Substitutions in an antibody Fv against an iron-only hydrogenase system regulator

The target was an iron-only hydrogenase system regulator from the Terrabacteria group: MDTRVALIGIIVEDPGAVDALNGILHEYSAYIIGRMGIPYRQKHINVISIAVDAPQDCISALSGKIGRLHGVSTKTAYSNVIFSGEQKTQNT

The starting Fv, with heavy (H:) and light (L:) chains each numbered sequentially, was: VH: QVQLVQSGAEVKKPGASVKVSCKASGYTFSRGKLNWVRQAPGQGLEWMGWIAPKYIRTNYAQKVQGRVTMTADTSTSTAYMDLRSLRSDDTAVYYCARIIYSDDGLISSVWGQGTTVTVSS VL: DIVMTQTPLSLSVTPGQPASISCKSSQSLVQMFGDTYLYWYLQKPGQPPQLLIYKVSNRASGVPDRFSGSGSGTDFTLKISRVEAEDVGIYYCMQADFHTLTFGQGTKVEIK

Predicted complex (target, then binder):
């Protein structure tokens, strides 16, 4: 199955969404290769970046679940590279 | 209620393989990860790896990398752990577990009953 | 590559007295937003492990309030305010990240 690497940027404006967000990240933890979070206390938001390596359907499902949370917004940046088992291919 | 029911005890010779099954019920089997943990006689818990059944991802502990294969059959809600090239120090009780999961905000842990694998000449 | 070190490895307690178990990690367990994924399990004789404490200090459902967890960063403690006969077994701390899990060596608690 082909996989892609992506970065999902997440802005949490509603602190009530943090538990639900963490639940979603744990559900997809098998596909998350790294994460970083910055509590921006001056503006009362949390800034999160996660790196994923997963099939396209998985990345879309994860991004969609996060984006449906109240007070949470996302942007996803995809790598141009597609991984096909042993071969590295470049999306053109 | 969530349940994990494992296959029965096994006795094996060195060099053989063993395949332990873990049948899940009471939750959506494809969701999340299922872990395998073993415990040698008189020893502590040793994590072996996990499988995420939905998109078929595995991660194995370094100590067993190369000798273990974890698989899942979503049609029967059953996970399998196949350990090859058995040695006497693989003698242990093998558990499958949902070590930490959330169900409606309640944090839980569910373990199978354990499968004793004895490796002796 | 996180190492979890428990002390003591064995503890003999008079019934009704307190017990305290230490768990130290080789690196900070603090995650985003201050969450710390440190867990305590009890394995009673002949049984699989059962969850006692999640995320440092939260008691799992059905766990008596004589069990309490505390700590931060790399240093964590499980306390039993009054040890009862049913508390006999091996206690494990565990860290969990997205990729791996690590157990401490275990602390055997006995009644003397």

All the structures and binding outcomes that follow were predicted by computer, not measured.

Step 1. We began with leucine in place of L:Phe33, which rested against target Gly37, Pro39, Asn46 and Ile48. Predicted binding stayed about the same, so the starting design remained the template, our best so far. Leucine kept Asn46 and Ile48 and traded the others for Val18, apparently an even exchange.

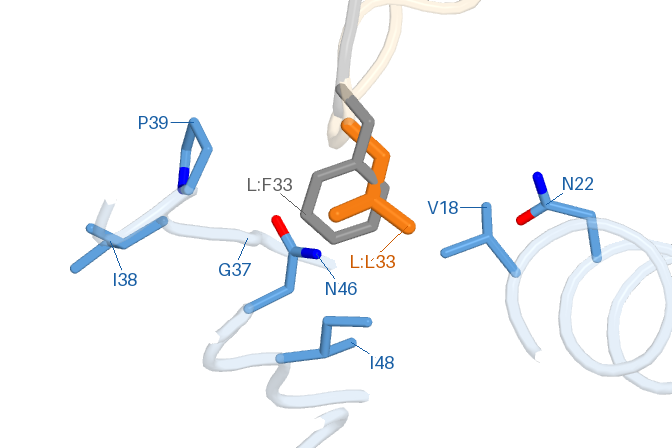
Leucine (orange) in place of L:Phe33 (gray), with target residues in blue, including Val18, Asn46 and Ile48. The close-ups each come from a single predicted structure, whose polar contacts are dashed; the description keeps to bonds found in a majority of the models.

Step 2. Next came asparagine in place of that same L:Phe33 and histidine in place of L:Tyr37, which grazed target Asn22, His26 and Arg35. The pair reduced predicted affinity. Asparagine only brushed Arg35, histidine made no lasting contact, and L:Met32 left target Arg35 and Ile48, suggesting that this loop needed hydrophobic bulk.

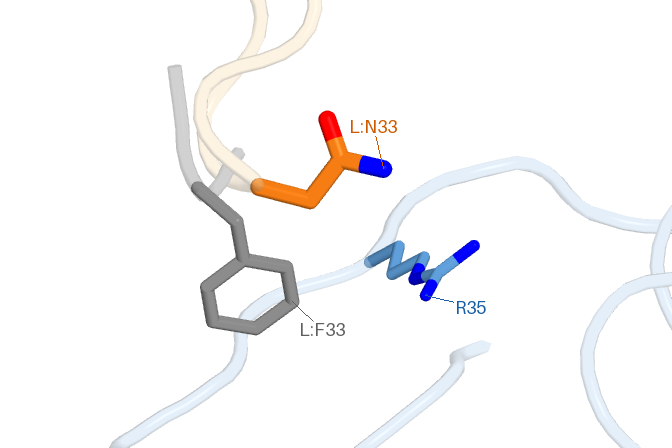
Asparagine in place of L:Phe33 near target Arg35, with the old binder overlaid on the new pose.

Step 3. Here we had asparagine in place of the lightly engaged L:Tyr37 and leucine in place of H:Tyr55, which lay against target Tyr31, Pro55 and Cys58. The modelled association seemed to deteriorate sharply. The variant could not be placed reliably, so its contacts offered no explanation.

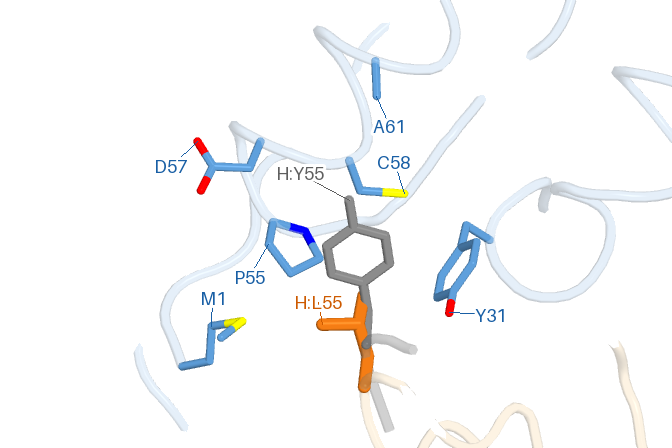
Leucine in place of H:Tyr55, overlaid on the earlier pose beside target Tyr31, Pro55 and Cys58.

Step 4. Leucine went in place of H:Ile56, which skimmed target Tyr31, and serine in place of L:Phe33, on the patch around target Ile48. The prediction put this behind the template. Neither new residue made firm contact, L:Met32 again lost packing, and H:Tyr55 reached target Met1 but lost its backbone hydrogen bond to Tyr31. A small polar side chain probably covered the Ile48 patch poorly, although serine was not tested alone.

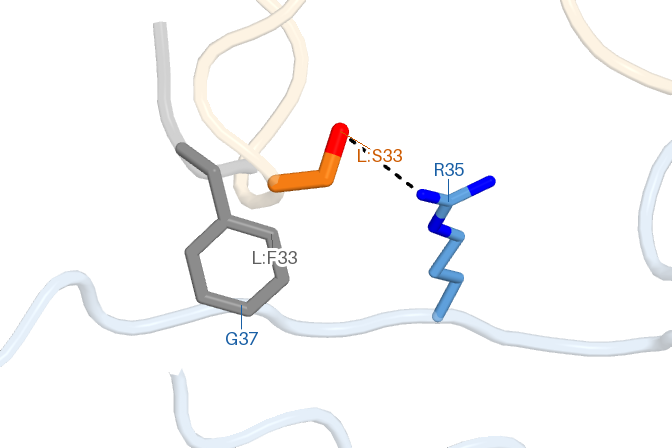
Serine in place of L:Phe33 near target Arg35 and Gly37, with the old binder overlaid on the new pose.

Step 5. Leucine in place of L:Phe33 returned, with lysine in place of H:Ile100, which had no regular target partner. The outcome was a predicted gain in binding, and this became the template. Leucine sat as in step 1, and lysine made no stable contact. H:Tyr55 gained a hydrogen bond to target Asp57, and H:Arg57 a salt bridge to target Asp53. Since leucine alone was neutral, lysine seemed to make the difference, perhaps indirectly.

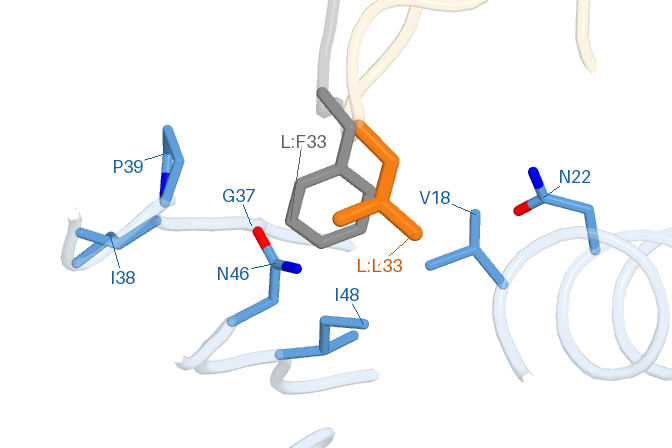
Leucine in place of L:Phe33, among target Val18, Asn46 and Ile48.

Step 6. Glutamine went in place of H:Ser102, which brushed target Asp19 and Gly23, and phenylalanine in place of L:Tyr37, by then hydrogen-bonded to target His26. With both adopted, the Fv was predicted to bind more tightly, and both were carried forward. Glutamine merely grazed Asp19, phenylalanine grazed Asn22, and the H:Arg57 salt bridge disappeared, so the contacts did not explain the gain.

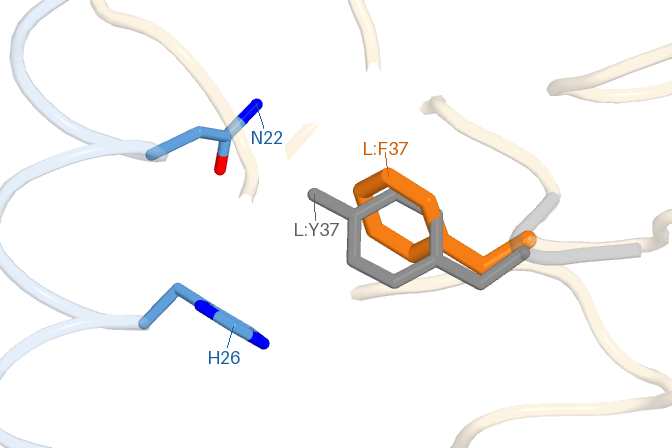
Phenylalanine in place of L:Tyr37, beside target Asn22 and His26.

Step 7. We then had aspartate in place of L:Ala96, a CDR-L3 residue without a steady contact. Predicted binding went up, giving a new template. Aspartate hydrogen-bonded to target His26, plausibly supplying the polar partner that the histidine had lost in step 6. Nearby, L:Phe37 settled against target Asn22, while L:Phe98 exchanged some packing for a backbone hydrogen bond to target Ser29.

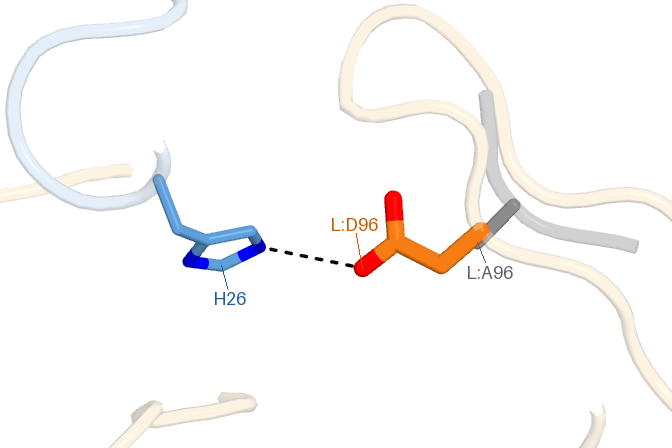
Aspartate in place of L:Ala96, with target His26.

Step 8. Glutamate went in place of H:Gln102, at the edge of target Asp19, and methionine in place of L:Phe98, which covered target Leu25 and His26. The substitutions were roughly neutral for predicted affinity and were not kept. Glutamate stayed peripheral, and methionine held both packing partners and added target Arg35, perhaps offsetting the lost hydrogen bond from L:Gln31 to that arginine.

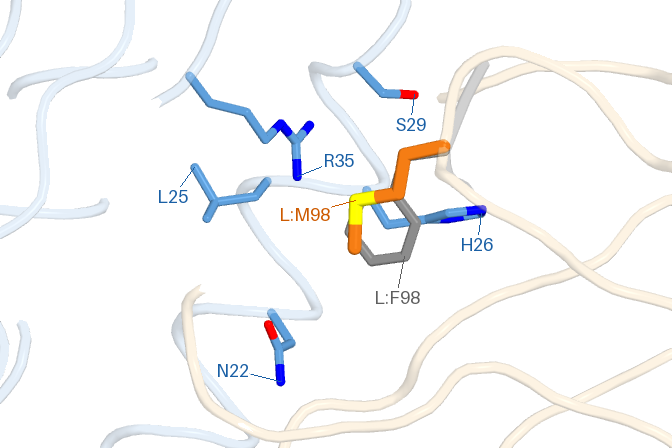
Methionine in place of L:Phe98, near target Leu25, His26 and Arg35.

Step 9. Asparagine went in place of H:Asp103, whose backbone hydrogen-bonded to that of target Ala20. The modelled association seemed to hold, and the template stood. Asparagine kept the bond and added packing on Ala20. A main-chain interaction presumably cared little about this side chain's charge.

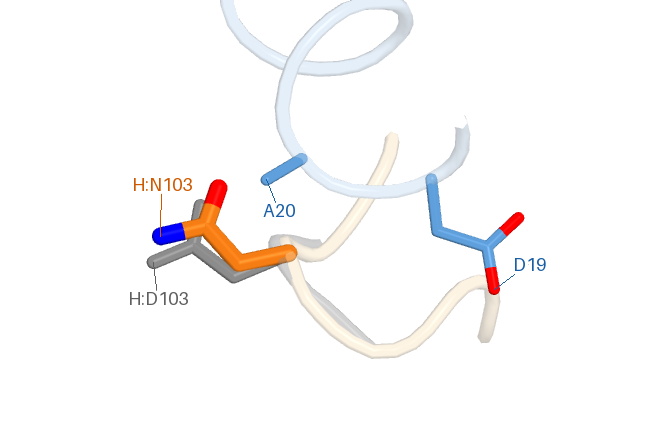
Asparagine in place of H:Asp103, beside target Asp19 and Ala20.

Step 10. This step put glycine in place of H:Tyr101, which leaned on target His26, and isoleucine in place of L:Asp97, which had no consistent contact. It came out far behind the template in the prediction. Glycine scarcely reached His26, isoleucine only skimmed target Arg35, and the hydrogen bonds to target Ala20 and Asp57 vanished. Losing the ring may have loosened CDR-H3, though isoleucine could also have contributed.

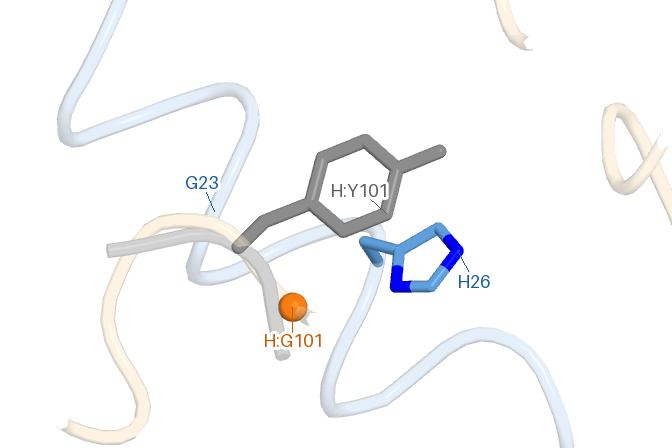
Glycine in place of H:Tyr101, near target Gly23 and His26.

Step 11. Valine went in place of H:Tyr55, which by then touched target Met1, Tyr31, Pro55 and Cys58 and hydrogen-bonded to Asp57. The outcome was a loss of predicted binding. Valine kept the first three partners but seemed too short for Asp57 and Cys58. H:Lys54 picked those up, evidently without making good the loss.

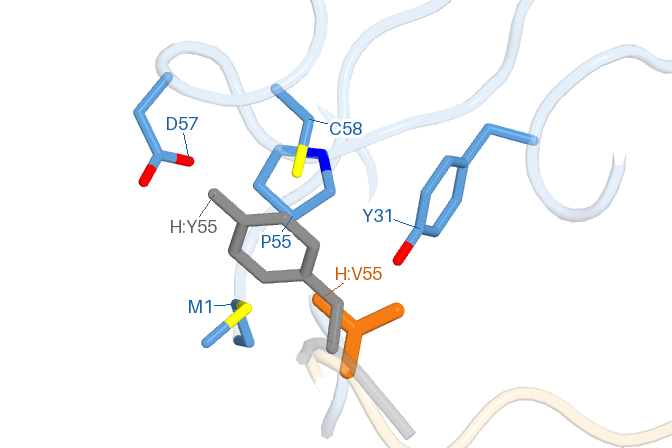
Valine in place of H:Tyr55, with target Met1, Tyr31, Pro55, Asp57 and Cys58.

Step 12. Next were leucine in place of H:Tyr101, on target His26, and alanine in place of H:Gly105, which grazed target Asp19. Once both were in, the Fv was expected to bind more loosely. Leucine touched target Asn22 and His26, alanine found no partner, and H:Gln102 bonded to the Asp19 backbone. However, H:Asp103 lost its bond to target Ala20, suggesting a less favorable seating of the loop.

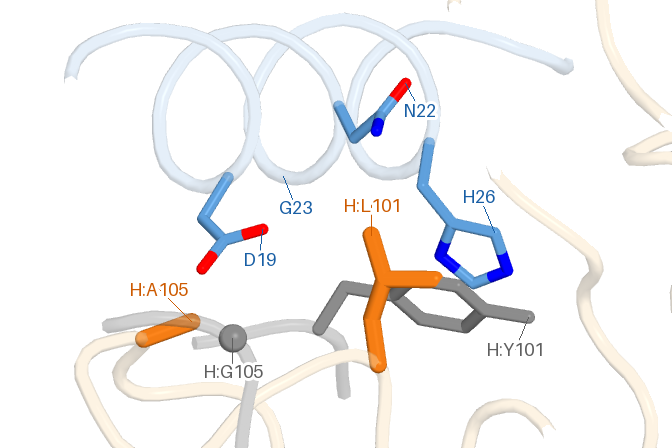
Leucine in place of H:Tyr101 and alanine in place of H:Gly105, with target Asp19, Asn22 and His26.

Step 13. Arginine went in place of H:Lys100, which now lay just within reach of target Glu27. Predicted binding stayed put, as did the template. Arginine made no persistent contact, which fitted the idea that positive charge mattered here more than a particular pairing.

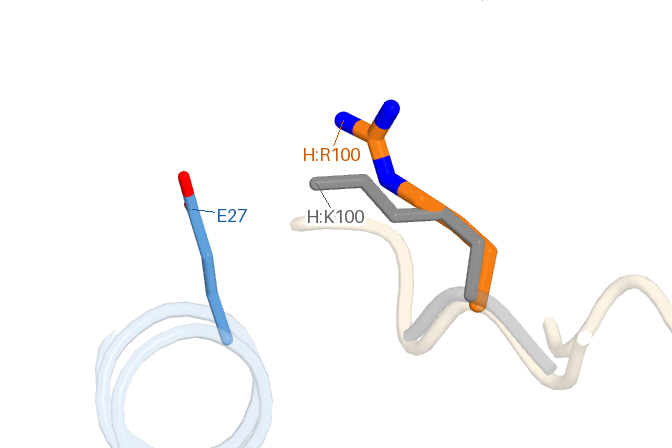
Arginine in place of H:Lys100, with target Glu27.

Step 14. Methionine went in place of H:Tyr55, the partner of target Asp57 and its neighbors, and isoleucine in place of L:His99, then without a stable contact. Together they reduced predicted affinity. Methionine, like valine, missed Asp57 and Cys58, isoleucine brushed target Arg35, and light-chain hydrogen bonds to target Arg35 and Ser29 were lost. Either substitution could have been responsible.

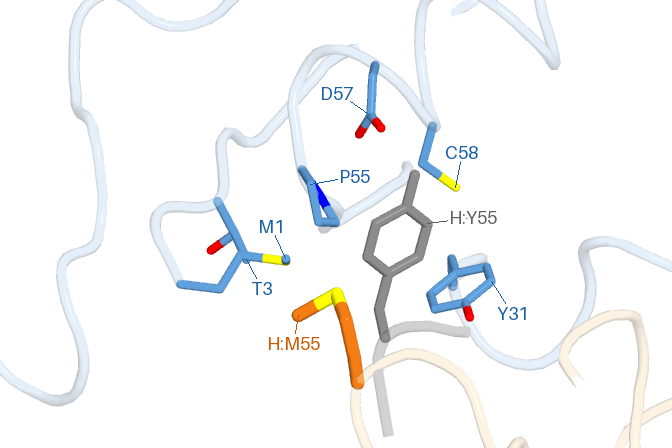
Methionine in place of H:Tyr55, near target Met1, Tyr31, Pro55 and Asp57.

Step 15. Phenylalanine went in place of L:Met32, which lay across target Arg35, Met36, Gly37 and Ile48, and threonine in place of L:Asp96, bonded to target His26. The modelled association seemed to deteriorate greatly. Phenylalanine missed Met36, threonine lost His26, and L:Phe37 came off target Asn22. The missing hydrogen bond probably mattered, and a rigid ring may have fitted the target's strands less well than methionine.

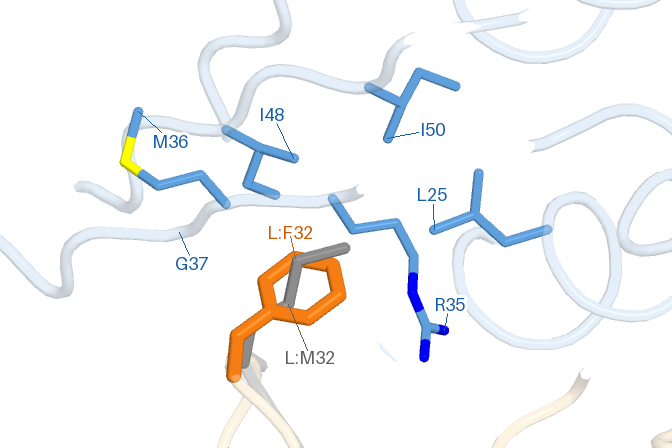
Phenylalanine in place of L:Met32, beside target Arg35, Met36, Gly37 and Ile48.

Step 16. Arginine went in place of H:Gly32, which made only glancing contact with target Glu27. The prediction placed it far behind the template. Arginine formed a salt bridge with Glu27, but H:Arg31 lost its packing there, H:Tyr101 left target His26, and H:Asp103 lost its bond to target Ala20. The added bulk probably displaced the surrounding loops.

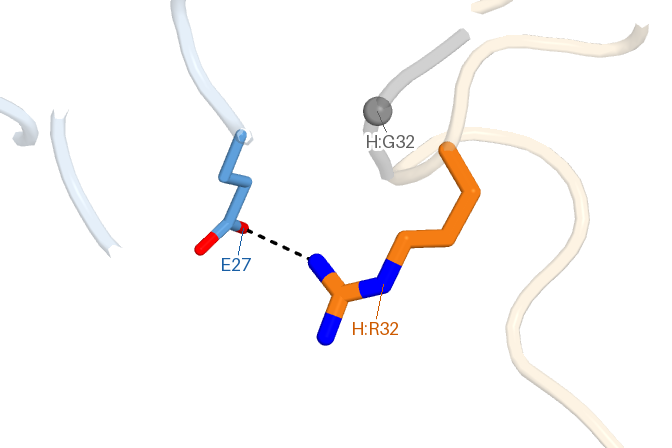
Arginine in place of H:Gly32, with target Glu27.

The best design overall was the template from step 7, predicted to bind far better than the start. It carried H:Lys100, H:Gln102, L:Leu33, L:Phe37 and L:Asp96: VH: QVQLVQSGAEVKKPGASVKVSCKASGYTFSRGKLNWVRQAPGQGLEWMGWIAPKYIRTNYAQKVQGRVTMTADTSTSTAYMDLRSLRSDDTAVYYCARIKYQDDGLISSVWGQGTTVTVSS VL: DIVMTQTPLSLSVTPGQPASISCKSSQSLVQMLGDTFLYWYLQKPGQPPQLLIYKVSNRASGVPDRFSGSGSGTDFTLKISRVEAEDVGIYYCMQDDFHTLTFGQGTKVEIK

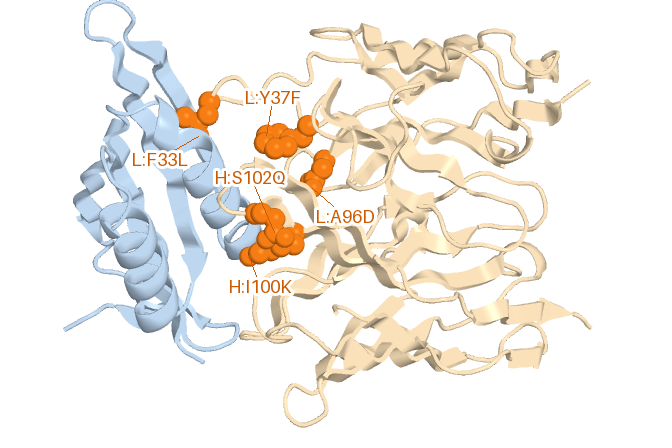
The whole final complex, with the target pale blue, the binder pale orange and side chains that differ from the start as orange spheres.

So what did this target want? Around its His26, the predictions favored a hydrogen-bond acceptor, L:Asp96, with packing from H:Tyr101 and L:Phe98. On its strands around Ile48 they favored hydrophobic side chains, namely L:Met32 and either leucine or phenylalanine at L:33. Near its Tyr31 and Asp57 they favored H:Tyr55, which offered both a ring and a hydroxyl. A positive charge suited H:100, and H:Gln102 and L:Phe37 helped as a pair. The confidently modelled final interface also held salt bridges from H:Arg31, H:Arg57 and L:Lys55 to target Glu27, Asp53 and Asp19 respectively, though those positions were never varied.

The predictions argued against shortening H:Tyr55, against a bulky residue in place of H:Gly32 and, from paired substitutions only, against small polar residues at L:33. Every variant that lost the backbone bond between H:Asp103 and target Ala20 also fared worse, even one that gained a salt bridge.